# Mutating a minibinder against a Nocardioides sigma factor

The target is a SigE family RNA polymerase sigma factor from Nocardioides, or possibly one domain of it.

Target sequence: MARDDAEYVEFVEAVQDRLRRTAYLMTGDWTLAADLTQEALIKVYVAWPKLERKGGLASYARRTVVSAAIDHHRKRARRPEVLVYHHTDHAVGEGDGAGDRADRALVVQALRKVPERQRACIVLRYFEDLSVAETASILKCSEGNVKSQTSHGIAALKRELAALGMPSLTLPMGA

Starting minibinder, 64 residues: MYEYLKGLPSEEFARVSYKALKEASDKAEKLKNKGNPKYEEYLKSYREFRDWAFSELLRRARAN

Folding the sequences together gives this model.
């Protein structure tokens, strides 16, 4: 029975773009985001026969991508940060105009200037809509730490967006 | 390595490919951190292998 493989293909098609976006929010680098996403999806296939049929697939893939992004940043943080800028106007058919893509690029630029821990909290809590408890589990810290880092991170993000000429931004969660 | 991997069943192909990719990614980071002049060439090879492995996995999954 090839149902498992067909379900895997459907899953990849449903989540690949979102996972890549999550990795991009974490790393600020589309090439690295693609690297991490493809590696994560291969790992999902390896785990596929053992994963529960309902729920958990998207969560497992997301945890895998996020954990990989965090591990990559830790290794780089032992070296001076290399600022990498990419133009993103090489994709067509995302349904939005160049202005919307430019706004996302500015948000990512601002996120890159937010301390790593706070950035991770913002991405997981607001862009991935994870609970405080789930975020704490992924980041291996207390829920109180998640709450404080998120609060400080949002304040820092707003300051960075204002510096980039975007003084008014509503986060997806409406915080 | 490509010919060896092509001969593996899909679950083993995925497992072996993932391990190889993780090892290659770690090596690429070491080359970058040491300023090794071969870093860019190695990174290109790593990305070609990753792209191939993921495409091959999907091809197999779609065929099954």
């Amino acid at each position: 029975m090839a149902r498992d493989d067909a379900e895997y293909v459907e899953f990849v098609e449903a989540v690949q773009d979102r996972l890549r976006r999550t990795a991009y929010l974490m790393t600020g680098d589309w090439t690295l985001a693609a690297d991490l996403t493809q590696e994560a999806l291969i790992k999902v296939y390896v785990a596929w026969p053992k994963l529960e049929r309902k729920g958990g697939l998207a969560s497992y893939a997301r945890r895998t991508v996020v954990s990989a992004a965090i591990d990559h940043h830790r290794k780089r943080a032992r070296r001076p940060e290399v600022l990498v800028y990419h133009h993103t106007d090489h994709a067509v058919g995302e349904g939005d105009g160049a202005g919307d893509r430019a706004d996302r690029a500015l948000v990512v630029q601002a996120l890159r200037k937010v301390p790593e821990r706070q950035r991770a909290c913002i991405v997981l809590r607001y862009f991935e809509d994870l609970s405080v408890a789930e975020t704490a589990s992924i980041l291996k810290c207390s829920e109180g730490n998640v709450k404080s880092q998120t609060s400080h991170g949002i304040a820092a993000l707003k300051r960075e967006l204002a510096a980039l000429g975007m003084p008014s931004l509503t986060l997806p969660m409406g915080a | 390595m490509y010919e060896y991997l092509k001969g593996l069943p899909s679950e083993e192909f995925a497992r072996v490919s993932y391990k190889a990719l993780k090892e290659a990614s770690d090596k690429a980071e070491k080359l970058k951190n040491k300023g090794n002049p071969k870093y860019e060439e190695y990174l290109k090879s790593y990305r070609e292998f990753r792209d191939w492995a993921f495409s091959e996995l999907l091809r197999r999954a779609r065929a099954n």

The site is almost entirely helical. Target residues Y8, V9, V12, L41, I42, Y45, V46 and P49 offer nonpolar surface, D35, Q38 and E39 form a polar, acidic stretch, and H72, K75 and R76 make a basic patch. The binder faces them with its second and third helices.

Every structure and outcome here is computed, and none has been confirmed by experiment. Each mutant is built from and compared with the reference, meaning the best design so far.

1. Q: Binder E11, in helix 2, only grazes target Y45 and P49. What does E11M do to affinity? A: It is predicted to raise it, and this mutant becomes the reference. M11 lies against target Y45, V46 and P49, a nonpolar patch that probably prefers an uncharged neighbor to a carboxylate.

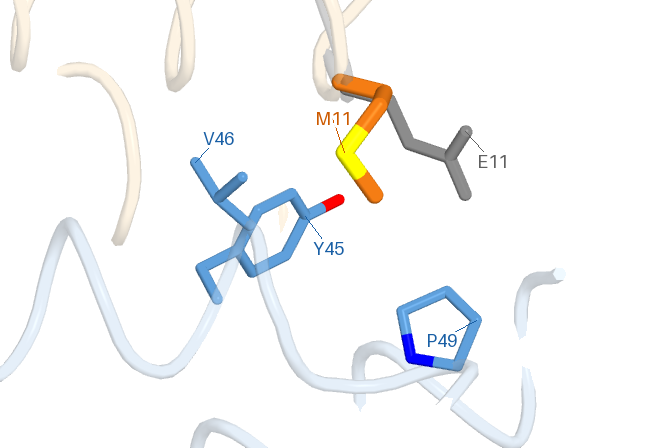
E11M, with the old side chain gray, the new one orange, and target Y45, V46 and P49 blue. The close-ups each come from a single predicted structure, whose polar contacts are dashed; the description keeps to bonds found in a majority of the models.

2. Q: Binder L57, in helix 3, nestles against target Y8, I42 and Y45. With L57F, is binding increased, decreased or unchanged? A: Sharply decreased, in the prediction. No reliable bound arrangement emerges, perhaps because the rigid ring cannot fit the space leucine fills.

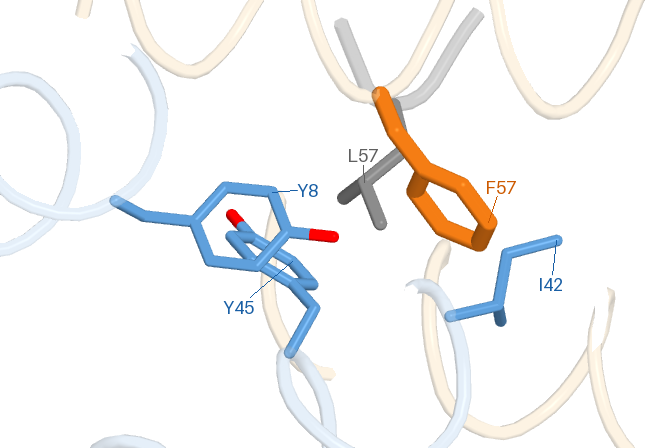
L57F beside target Y8, I42 and Y45.

3. Q: Binder L21, in helix 2, rests on target E39. Would L21F hurt how the binder sticks? A: Yes, it's predicted to hurt badly. The binder can no longer be placed with confidence, so a poor fit for the larger ring is only a guess.

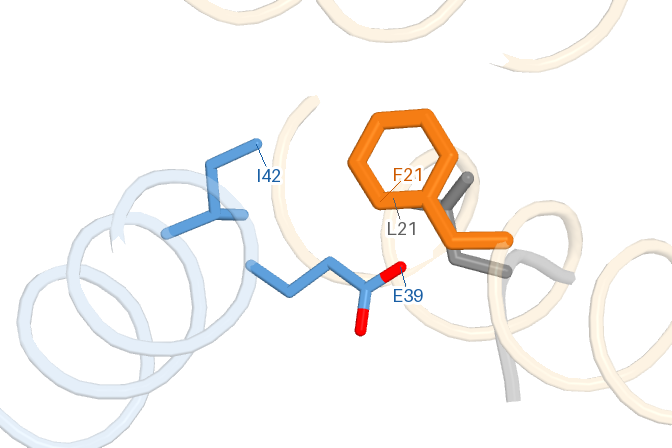
L21F near target E39 and I42.

4. Q: Binder E29, in helix 2, hydrogen-bonds to target H72, while binder R62, in helix 3, touches target V9 and forms a salt bridge with E13. How does E29H+R62L compare with the reference? A: Its predicted affinity falls far short. There is no trustworthy complex to inspect, and neither mutation can be blamed individually.

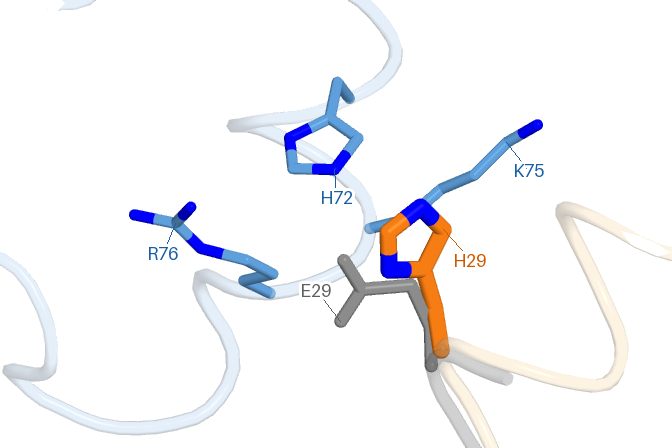
E29H with target H72, K75 and R76.

5. Q: Binder L58, in helix 3, leans on target V12. Is L58I something I'd regret ordering? A: Not really; predicted binding is about the same, and the reference keeps leucine. I58 also reaches V12, so an equally large hydrophobic side chain seems to do the same job.

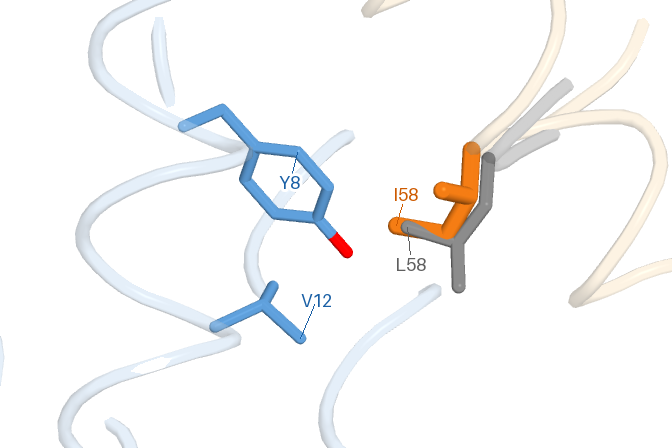
L58I alongside target Y8 and V12.

6. Q: Binder F54, in helix 3, sits against target Q38, L41 and I42. Does F54L help, hurt or make no difference? A: It hurts predicted binding severely. L54 touches the same residues and binder L58 picks up target Y8, but binder Y18 and R47 lose their packing against target E39 and T31, respectively. Leucine may fill this spot less completely, letting the binder shift.

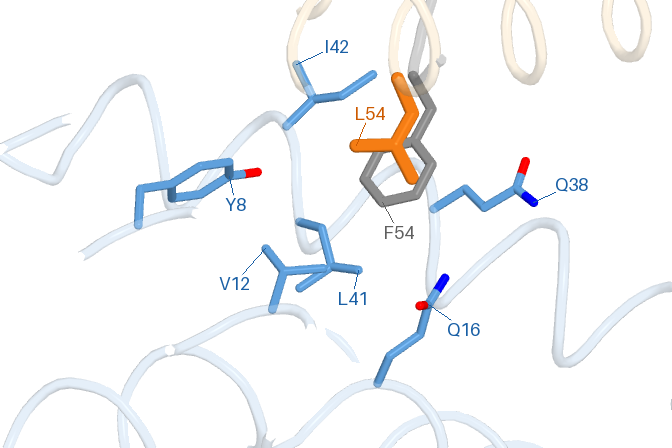
F54L among target residues including Q38, L41 and I42.

7. Q: Back in helix 2, binder L21 contacts target E39. What does L21Q do to affinity? A: It lowers predicted affinity greatly. Q21 only brushes target E39 and I42, and binder L57 loses its hold on I42. Since phenylalanine also fares badly, this position probably needs both leucine's shape and its nonpolar character.

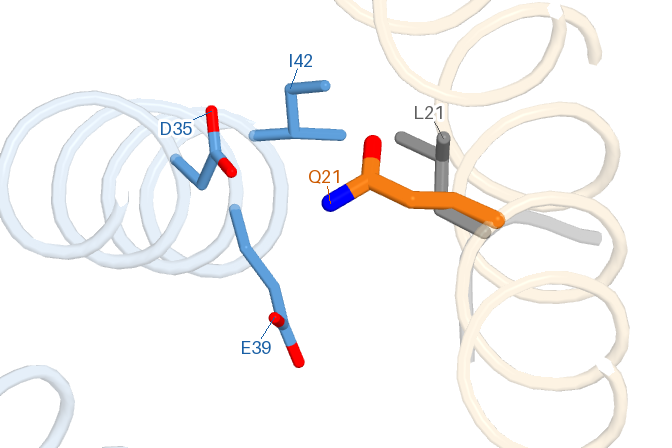
L21Q with target D35, E39 and I42.

8. Q: Binder R62 lies on target V9 and pairs with E13. Does R62K leave binding increased, decreased or unchanged? A: Essentially unchanged, as modelled, so arginine stays. K62 keeps the V9 contact without the salt bridge, suggesting that this charge pair contributes little.

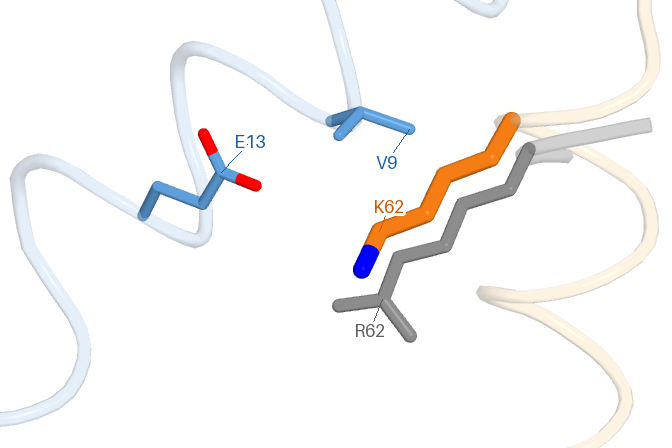
R62K next to target V9 and E13.

9. Q: Binder A14, in helix 2, touches target Y45. Would A14I hurt binding? A: Yes, a large loss is predicted, with no dependable docking arrangement. Alanine's methyl group probably allows a close approach that a bulky, branched isoleucine blocks.

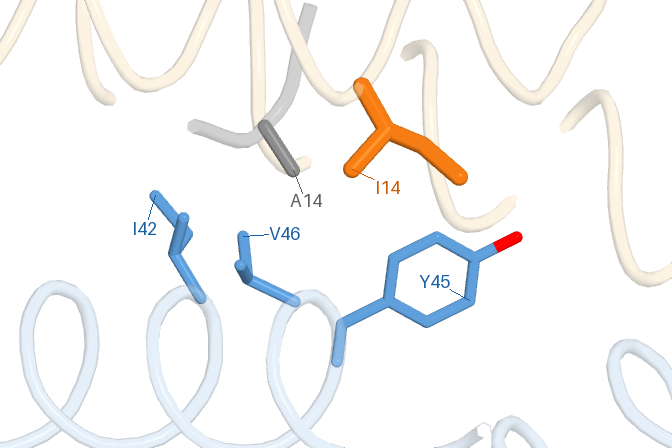
A14I facing target I42, Y45 and V46.

10. Q: Binder R15, in helix 2, meets target V46, and binder L58 meets target V12. How does R15L+L58V compare with the reference? A: It falls well short in predicted affinity. L15 still contacts V46, whereas V58 leaves V12 and only skims target V9. Valine may be too short, although the pair doesn't isolate that effect.

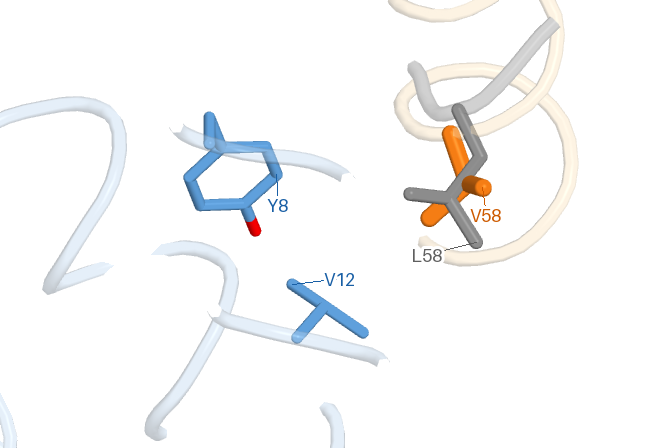
L58V with target Y8 and V12.

11. Q: Binder M11 covers target Y45, V46 and P49, while binder P37, in a loop, has no lasting target contact. Would I regret ordering M11E+P37E? A: Probably; predicted binding gets much worse. Neither glutamate engages the target consistently. Undoing the first mutation likely explains part of the loss, and replacing the loop's proline may add to it.

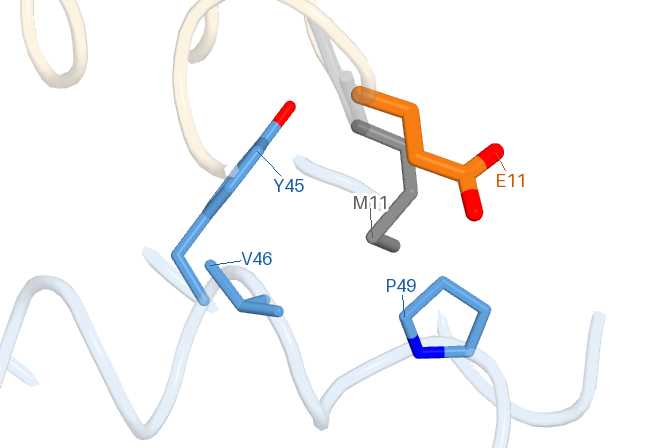
M11E beside target Y45, V46 and P49.

12. Q: Binder A61, late in helix 3, touches target D5. How does A61L rate: helpful, harmful or neutral? A: Harmful to predicted binding. L61 reaches target D5, Y8, V9 and Y45, and binder K32 now meets target R76, but binder L57 loses target I42. The extra bulk may wedge the helix away from a better fit.

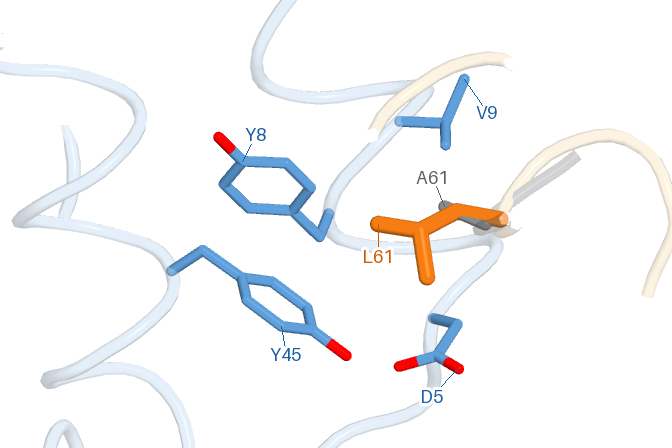
A61L among target D5, Y8, V9 and Y45.

13. Q: Binder D51, in helix 3, makes only glancing contact with target Q38. What does D51E do to affinity? A: It raises predicted affinity and joins E11M in the reference. E51 keeps the charge and adds a methylene, yet still only skims Q38, so the contacts don't explain the gain.

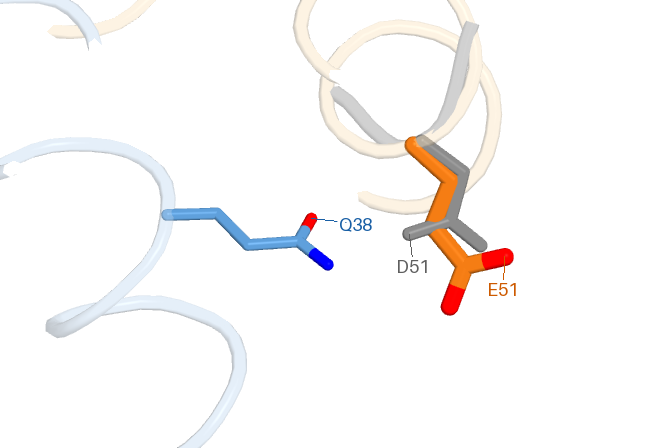
D51E near target Q38.

14. Q: In helix 2, binder E29 hydrogen-bonds to target H72 and rests on K75, while binder K32 sits near the similarly charged target R76. With E29I+K32E, is binding increased, decreased or unchanged? A: Increased, by prediction, and both mutations enter the reference. I29 lies against H72, K75 and R76, and E32 forms a salt bridge with R76. Turning repulsion into attraction could help, as could covering the carbon stems of these basic side chains, but the credit can't be divided.

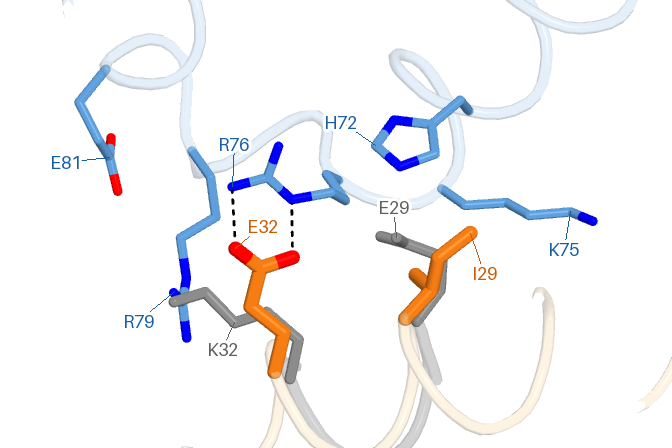
E29I+K32E with target H72, K75, R76, R79 and E81.

15. Q: Binder N33, in helix 2, hydrogen-bonds to the backbone of target K75. Binder R47, in helix 3, touches target T31 and forms a salt bridge with D35. Would N33E+R47K hurt binding? A: Yes, it's predicted to hurt a lot. E33 only grazes target K75 and R78, and K47 hardly reaches T31 and D35. Binder I29 and Y46 also lose their packing against target H72 and D35, respectively. Glutamate lacks asparagine's hydrogen-bond donor and lysine lacks arginine's broad tip, so either could be responsible.

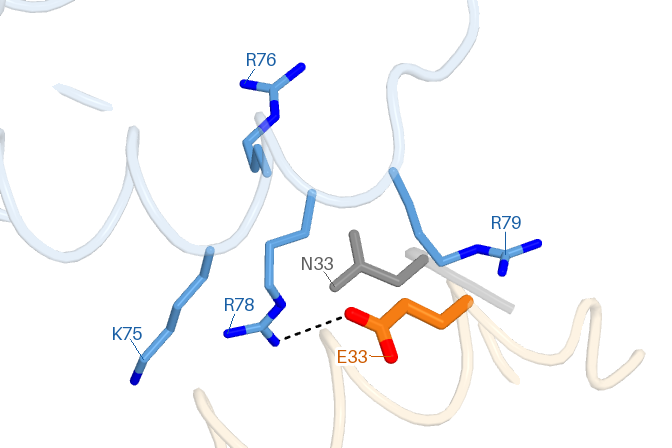
N33E near target K75, R76, R78 and R79.

16. Q: Binder M11 contacts target Y45, V46 and P49, and binder R15 also contacts V46. How does M11Q+R15K compare with the reference? A: It matches it closely in predicted affinity and isn't carried forward. Q11 rests on Y45 and P49 and hydrogen-bonds to the Y45 backbone, while K15 keeps V46. Long, uncharged glutamine seems able to stand in for methionine, at least in this pairing.

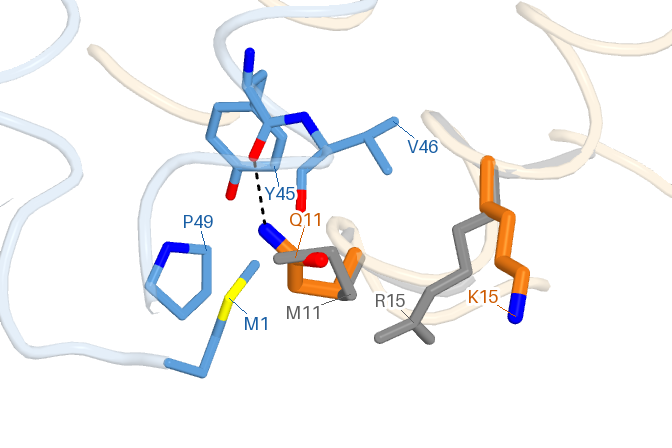
M11Q+R15K with target M1, Y45, V46 and P49.

The best design is E11M+E29I+K32E+D51E. It is predicted to bind far better than the starting design, with a confidently modelled interface.

Final sequence: MYEYLKGLPSMEFARVSYKALKEASDKAIKLENKGNPKYEEYLKSYREFREWAFSELLRRARAN

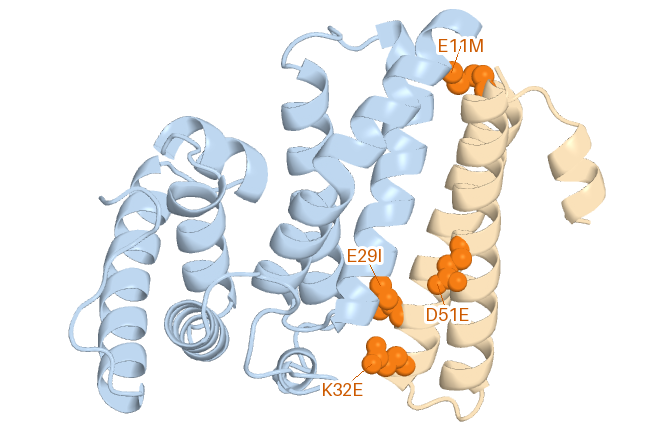
The final complex, with the target pale blue, the binder pale orange and the side chains that differ from the start as orange spheres.

So what does this target want? The predictions favor a closely fitted nonpolar center: binder F54 against target Q38, L41 and I42, binder L57 against target Y8, I42 and Y45, and leucine or isoleucine at binder position 58 against target V12. They also favor leucine at binder position 21, small side chains at 14 and 61, and a long, uncharged one at 11 to cover target Y45 and P49.

Around that center, they favor complementary charges. Binder R47 and R50 pair with target D35, while binder D26 and E32 pair with target K75 and R76, alongside binder I29's packing and N33's backbone hydrogen bond. Binder position 51 prefers glutamate to aspartate for unclear reasons, and 62 accepts arginine or lysine.

The predictions argue against adding bulk at binder positions 14, 21, 57 or 61, shrinking F54, making L21 polar, or placing an acid at 11. As A61L illustrates, touching more of the target does not necessarily improve predicted binding.